# Reviewing a minibinder against an alphaproteobacterial thioesterase

A helical tyrosine stands out at this site on a thioesterase from Alphaproteobacteria, with aromatic side chains of the 64-residue starting binder gathered around it.

Target sequence: MGFDIIRALMHDPHAVVALDAIPYARFLGLSLERSGDDVRLHLAFSAKHIGAPGRYHGGVLGAALEFAAMAELMWQSRGSGAELTSLPKPVTLTVDFLRPAGPQDLYAAASIIKQGSRIASVRSLAWQEDREKPVAEAQMHFLLPQSPAAPENLQESLQG

Starting binder: MIEDFLYLFDNGVEYFLPIEYDPGRPVTVHINIGDDGVEVTIRPHDDDDEVRMTFPFDYDDDDD

Backbone model:
Amino acid sequence: MGFDIIRALMHDPHAVVALDAIPYARFLGLSLERSGDDVRLHLAFSAKHIGAPGRYHGGVLGAALEFAAMAELMWQSRGSGAELTSLPKPVTLTVDFLRPAGPQDLYAAASIIKQGSRIASVRSLAWQEDREKPVAEAQMHFLLPQSPAAPENLQESLQG
Amino acid sequence: MIEDFLYLFDNGVEYFLPIEYDPGRPVTVHINIGDDGVEVTIRPHDDDDEVRMTFPFDYDDDDD
Repeated sequence: MGFDIIRALMHDPHAVVALDAIPYARFLGLSLERSGDDVRLHLAFSAKHIGAPGRYHGGVLGAALEFAAMAELMWQSRGSGAELTSLPKPVTLTVDFLRPAGPQDLYAAASIIKQGSRIASVRSLAWQEDREKPVAEAQMHFLLPQSPAAPENLQESLQG
Repeated sequence: MIEDFLYLFDNGVEYFLPIEYDPGRPVTVHINIGDDGVEVTIRPHDDDDEVRMTFPFDYDDDDD
């Protein structure tokens, strides 16, 4: 289950957990790992990642950016009464493809820019050797799933 | 120009949207996911050459 990935990372800061529940993430070989008090994606290089000669498919870069954002939203909700029970739904994505990604491992990470009750704005970066020189970056807006909260006061404030 | 794709994971469904772009040229891709489909705009950073594509969601088998 995709939800167990976050729990494994909470309990073991050295864990590396494959994204096996999502067929394309499994095909690509995406894994999630701890990065300090946060999480990041890791993609061990494989020739299947390459589209144009010596360059990652843009679609692979985009997938990494998208899943990094989803993982960050799930990670930041962990252990709270508002823990996400399903993946957030993307609404808009603005992706900048800044430079070619060569035949090397890829990392991606995200940060929440703003999180409301229904919409989250998230920034993602994808890089290889140097996070200060990303190969791609994105700004994304997600619809957050509505969770049945144990306290009813939050749900009543969203009735409009 | 090369053949490539955009990937979206939306409500448990995987989408692969075919695109073409110049891989040696920085671009911005705007993706809007609506009720009726996906709109994609590709714009090179160094130019105003913008390409717009639409990918309708065609699940309606009761259209005549």

That residue is target Tyr24, met by binder Phe5, Tyr7, Glu14 and Phe16. The binder's third strand, from Val27 to Ile33, pairs with the target strand spanning Val91 to Phe97. All structures here are computed, and every effect on binding comes from a calculated score rather than a measurement. Each step replaces binder residues in the reference, the best design so far.

## Step 1: leucine in place of Phe9, aspartate in place of Gly24

This pair is predicted to be beneficial and becomes the reference. Binder Leu9 still lies against target Ile22 and Met70 and keeps its backbone hydrogen bond to Glu66, but leaves Phe67 and Leu87. Binder Asp24 forms a salt bridge with target Arg55, which glycine only grazed. The charge pair may explain the gain, although neither replacement is tested alone.

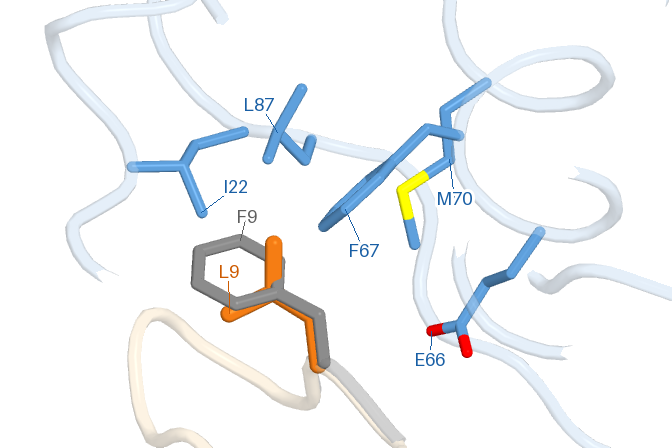
Leucine (orange) in place of Phe9 (gray), with target Ile22, Glu66, Phe67, Met70 and Leu87 in blue. Dashes in these pictures mark polar contacts in a single prediction; the description keeps to bonds found in a majority of the models.

## Step 2: valine in place of Tyr7, glutamate in place of Asp10

The result is a large predicted loss. Valine gives up the tyrosine's packing against target Tyr24, Ala63 and Phe67, presumably for lack of reach. Glutamate keeps the negative charge but loses the salt bridge to target Lys89.

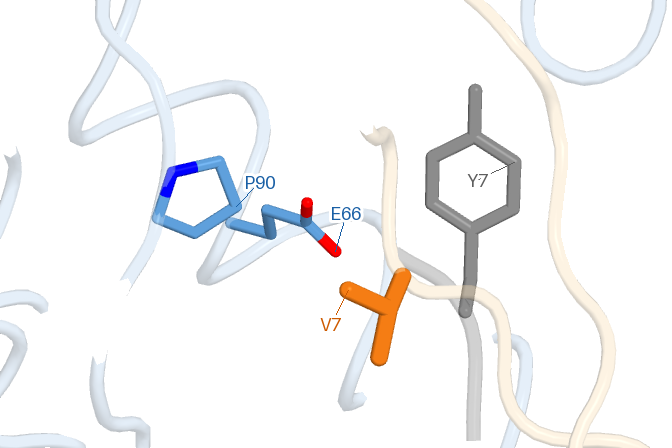
Valine in place of Tyr7 near target Glu66 and Pro90, with the old binder laid onto the new pose.

## Step 3: leucine in place of Phe5, serine in place of Asn11

This variant is far inferior by the score and cannot be placed reliably. In the reference, binder Phe5 rests against target Tyr24, His57 and Gly59, while binder Asn11 only brushes target Lys89. Losing the ring therefore seems the likelier cause.

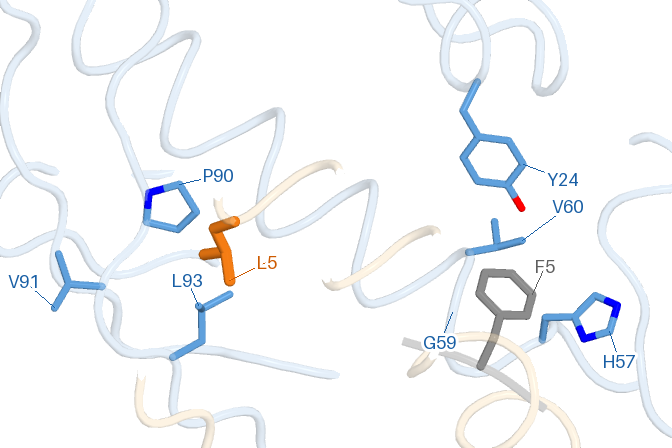
Leucine in place of Phe5, overlaid on the reference pose near target Tyr24, His57 and Gly59.

## Step 4: tryptophan in place of Glu14, histidine in place of Ile31

These replacements are predicted to be strongly deleterious. Binder Glu14 lies along target Pro23 and Tyr24 and hydrogen-bonds to the latter's backbone. Tryptophan meets target Phe67 instead, and binder Phe5 also leaves target Tyr24. Histidine preserves the pairing with target Leu93 and adds a hydrogen bond, so suspicion falls more on position 14.

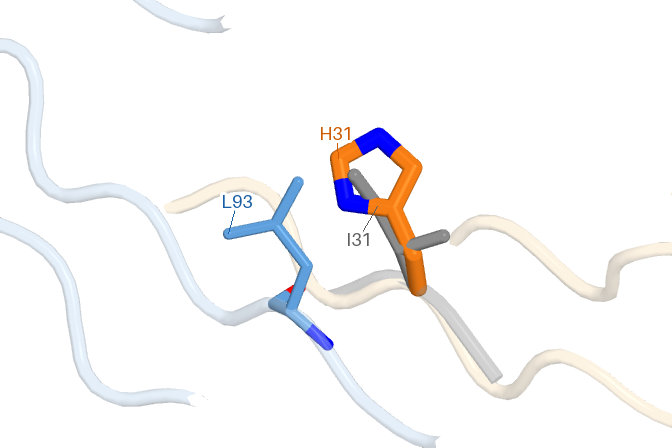
Histidine in place of Ile31, beside target Leu93.

## Step 5: lysine in place of Tyr7, aspartate in place of Thr28

A large predicted loss follows, with no dependable pose. Lysine would bring charge to the largely nonpolar patch at target Tyr24, Ala63 and Phe67. Aspartate might repel target Asp96, the threonine's hydrogen-bond partner.

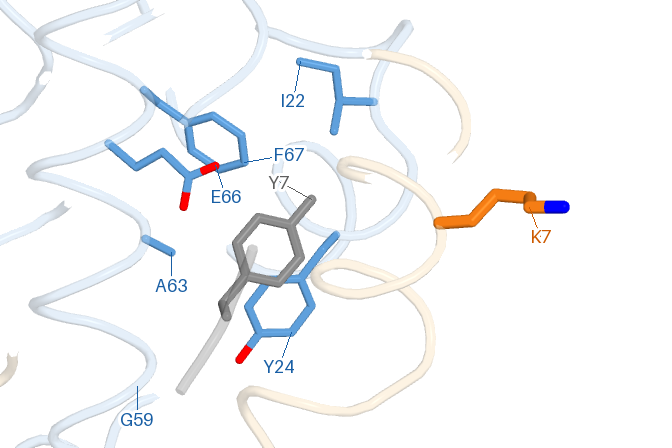
Lysine in place of Tyr7, overlaid on the reference pose near target Tyr24, Ala63 and Phe67.

## Step 6: asparagine in place of Leu9, tyrosine in place of Asp24

The variant is inferior by the score. Asparagine keeps the backbone bond to target Glu66 but trades Ile22 and Met70 for Leu87. The new tyrosine leans on target Arg55 without pairing its charge, which may account for the loss.

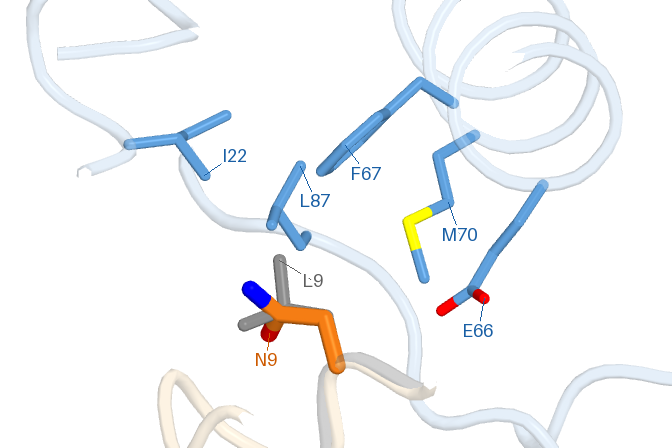
Asparagine in place of Leu9, with target Ile22, Glu66, Met70 and Leu87.

## Step 7: phenylalanine in place of Glu14, alanine in place of Ile31

The prediction is a large loss, and the binder's placement is uncertain. Phenylalanine cannot reproduce the glutamate's hydrogen bond to target Tyr24, and alanine offers target Leu93 less surface. Either could contribute.

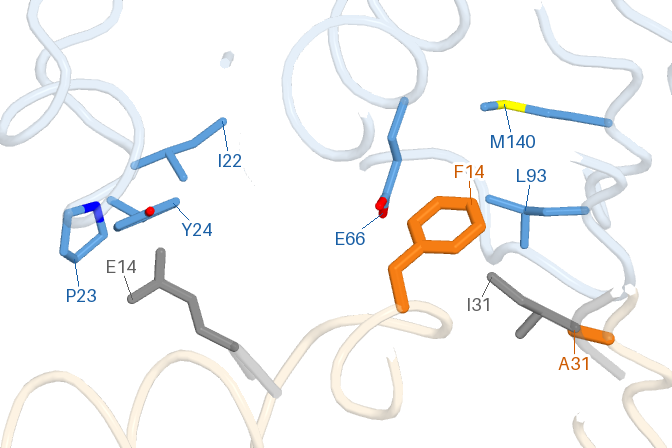
Phenylalanine in place of Glu14 and alanine in place of Ile31, overlaid on the reference pose near target Pro23, Tyr24 and Leu93.

## Step 8: phenylalanine in place of Pro26, isoleucine in place of Val27

This pair is predicted to be strongly deleterious and yields no trustworthy pose. Binder Val27 pairs with and packs against target Phe97, which binder Pro26 hardly reaches. The proline may matter by shaping the entry into the strand.

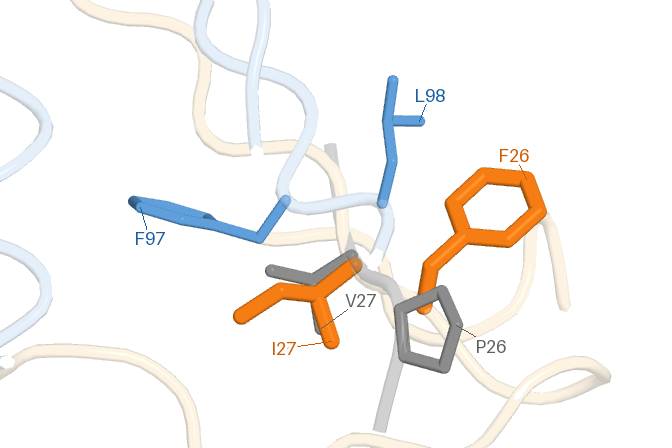
Phenylalanine in place of Pro26 and isoleucine in place of Val27, with target Phe97 and Leu98.

## Step 9: methionine in place of Asn32, leucine in place of Ile33

The change is predicted to be neutral, and the reference stands. Binder position 32 remains at the fringe of target Val91 and Thr92. Leucine stops packing against target Val91 but retains its backbone bond there and its contact with Pro90, which apparently suffices.

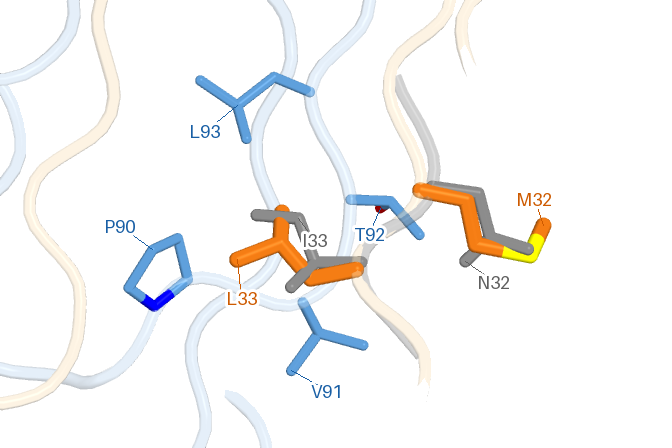
Methionine in place of Asn32 and leucine in place of Ile33, along target Pro90 to Leu93.

## Step 10: phenylalanine in place of Tyr7, glutamate in place of Asp24

These conservative replacements give a predicted loss. The ring still meets target Tyr24, Ala63 and Phe67, and the salt bridge to Arg55 survives. Binder Tyr21 leaves target Gly58, but the contacts offer no clear explanation.

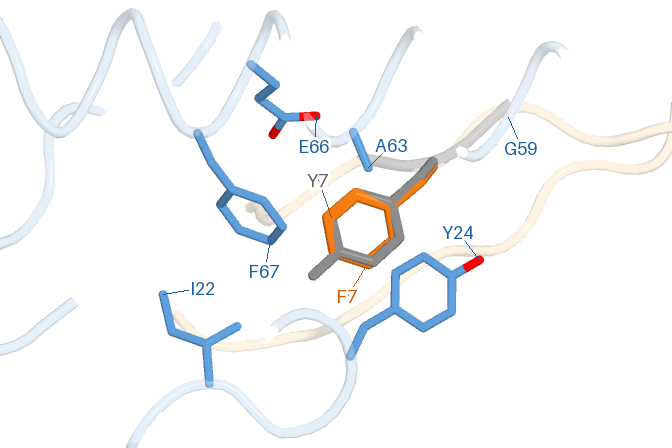
Phenylalanine in place of Tyr7, among target Tyr24, Ala63, Glu66 and Phe67.

## Step 11: methionine in place of Glu14, phenylalanine in place of Tyr21

By the score, this design is far inferior. Methionine touches target Tyr24 without the hydrogen bond, and position 21 shifts from target Gly58 to Phe97. Binder Phe5 and Leu9 lose target Tyr24 and Ile22 respectively, suggesting that this region loosens.

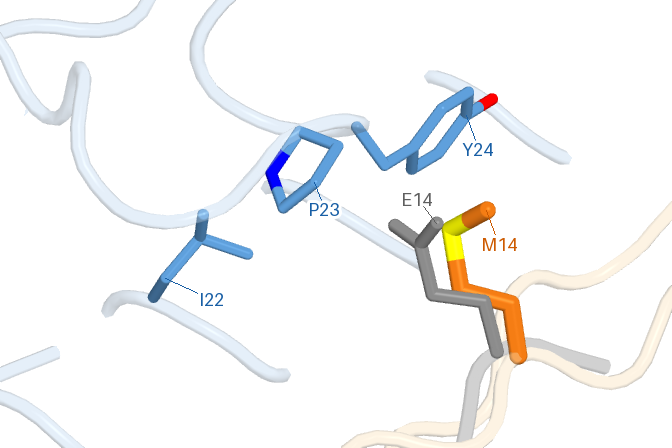
Methionine in place of Glu14, beside target Ile22, Pro23 and Tyr24.

## Step 12: alanine in place of Pro23, glutamate in place of Ile31

Together these are predicted to be deleterious. Alanine exchanges packing against target Arg55 for a backbone hydrogen bond. Glutamate maintains the strand pairing but sets a charge against nonpolar target Leu93, a possible cost, while binder Leu8 moves from that residue to target Pro90.

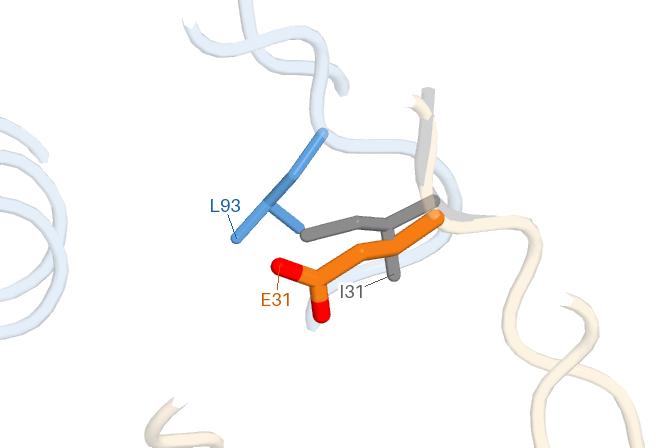
Glutamate in place of Ile31, beside target Leu93.

## Step 13: methionine in place of Tyr7, phenylalanine in place of His30

The predicted loss is large. Methionine reaches the same target residues as tyrosine, and phenylalanine stays against target Thr94 but lacks the histidine's hydrogen bond. That bond, or the fit of a rigid ring at position 7, may matter, though the contacts hardly explain the size of the loss.

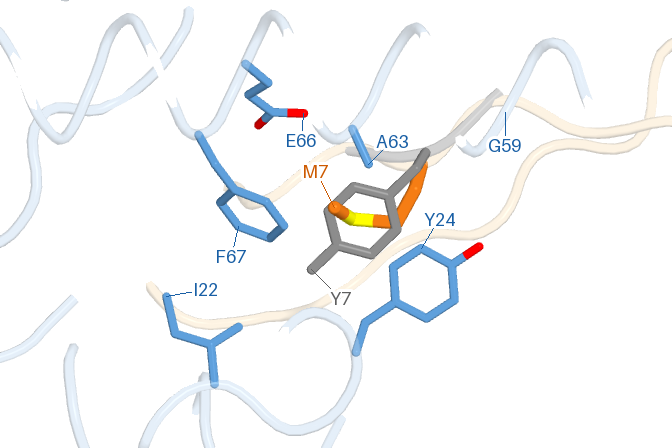
Methionine in place of Tyr7, among target Tyr24, Ala63 and Phe67.

## Step 14: glycine in place of Pro26, leucine in place of Val27

The variant is far inferior by the score, with no reliable placement. Glycine adds flexibility and leucine favors strands less than valine does, so the pairing with target Phe97 may be harder to form.

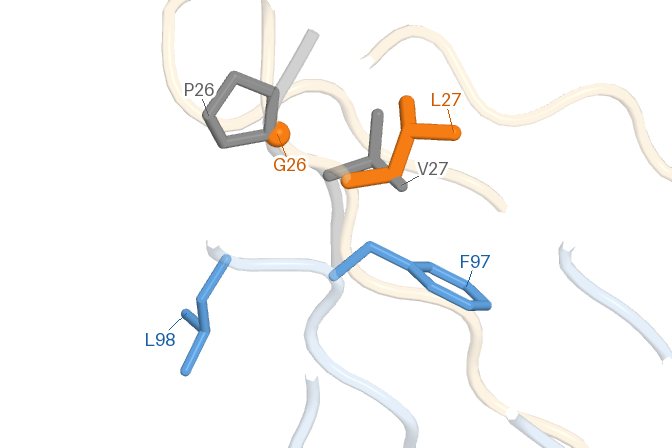
Glycine in place of Pro26 and leucine in place of Val27, with target Phe97 and Leu98.

## Step 15: aspartate in place of Glu14, methionine in place of Pro23

This combination is predicted to be strongly deleterious. Aspartate holds no lasting target contact, probably because it is too short to reach target Tyr24. Methionine lies against target Phe97, whereas the proline met Arg55.

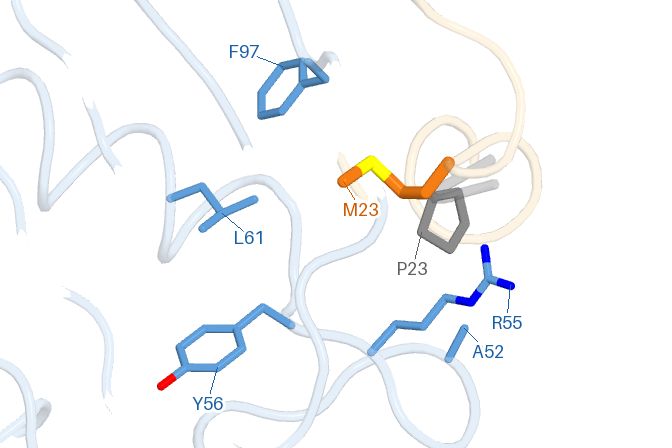
Methionine in place of binder Pro23, with target Ala52, Arg55 and Phe97.

## Step 16: tyrosine in place of Phe5, methionine in place of Leu9

The outcome is a predicted loss. The new hydroxyl bonds to target Tyr24, and methionine adds contact with Phe67 and Leu87. Binder Asp4 and Tyr21, however, lose a hydrogen bond to target Gly59 and packing against Gly58 respectively, which may outweigh those additions.

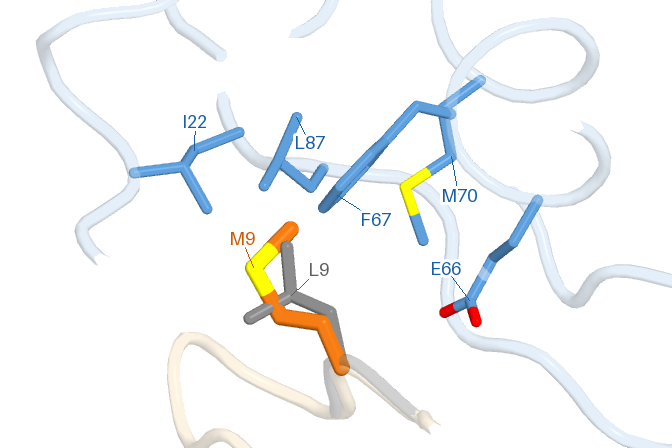
Methionine in place of Leu9, among target Ile22, Phe67, Met70 and Leu87.

## Step 17: valine in place of Asp10, leucine in place of Tyr21

This design is superior by the score and becomes the reference. Valine exchanges the salt bridge with target Lys89 for packing against Lys89 and Pro90. Leucine meets target Phe97 instead of Gly58, and binder Asp4 loses its hydrogen bond to target His57. Better nonpolar fit at either replaced position could explain the gain.

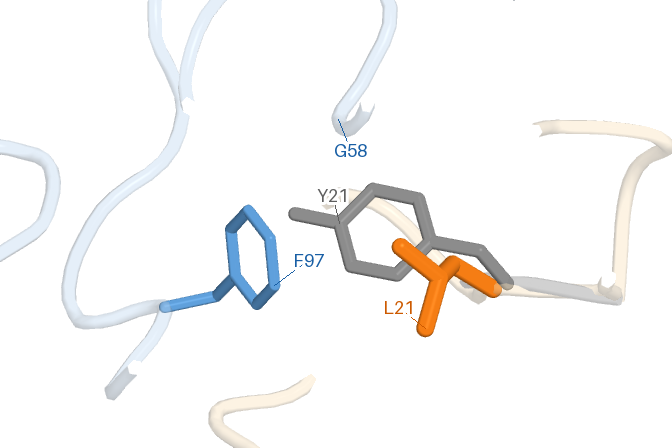
Leucine in place of Tyr21, with target Gly58 and Phe97.

## Step 18: asparagine in place of Leu9, serine in place of Ile31

The pair is predicted to be neutral and is not carried forward. Both positions lose their packing but keep their backbone bonds, to target Glu66 and Leu93. A new salt bridge from binder Asp35 to target Lys89 may compensate.

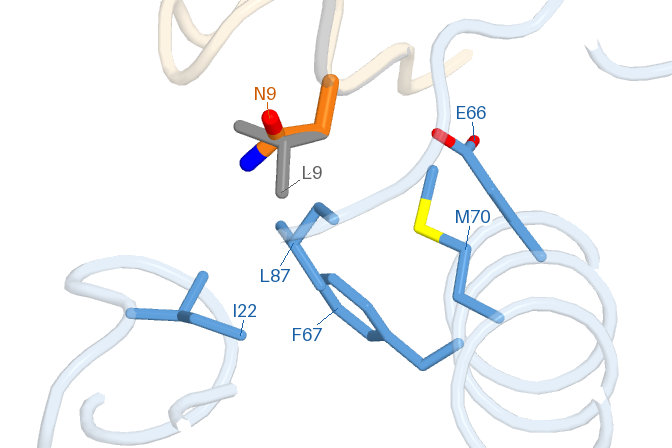
Asparagine in place of Leu9, near target Ile22, Glu66, Met70 and Leu87.

## Step 19: leucine in place of Val10, glutamine in place of Glu14

A large predicted loss results, without a credible pose. Leucine may crowd target Lys89 and Pro90, or neutral glutamine may be a poorer partner for the backbone of target Tyr24.

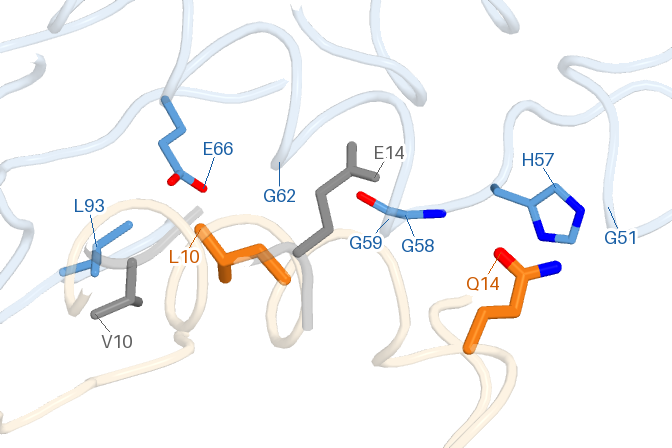
Leucine in place of Val10 and glutamine in place of Glu14, overlaid on the reference pose with target His57, Gly59, Glu66 and Leu93.

## The resulting design and what the target asks for

The best design comes from step 17 and carries Leu9, Val10, Leu21 and Asp24. It is far superior to the start by the score, and its interface is modelled with confidence.

Final binder: MIEDFLYLLVNGVEYFLPIELDPDRPVTVHINIGDDGVEVTIRPHDDDDEVRMTFPFDYDDDDD

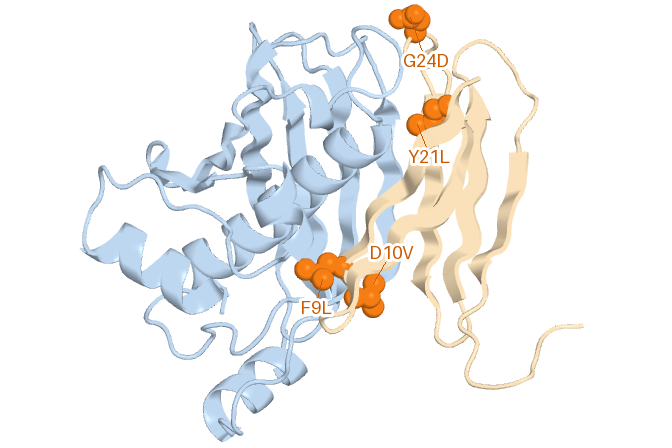
The final complex, with the target pale blue, the binder pale orange and the replaced side chains as orange spheres.

Because replacements always come in pairs, preferences at single positions are inferences. Around target Tyr24, the predictions favor the aromatic rings of binder Phe5 and Tyr7 and the length and hydrogen bonding of Glu14. Every variant altering one of these fares worse, even when the replacement is conservative.

Along target Val91 to Phe97, they favor a paired binder strand entered through Pro26 and Val27, with polar Thr28 and His30 facing target Asp96 and Thr94. Binder positions 9, 31, 32 and 33 appear more tolerant, at least in some combinations.

Elsewhere, they favor aspartate at binder position 24 opposite target Arg55, valine at 10 against target Lys89 and Pro90, and leucine at 21 against target Phe97. They argue against charge in the patch that holds binder Tyr7, an acid facing target Asp96, and extra contacts bought at the expense of existing ones.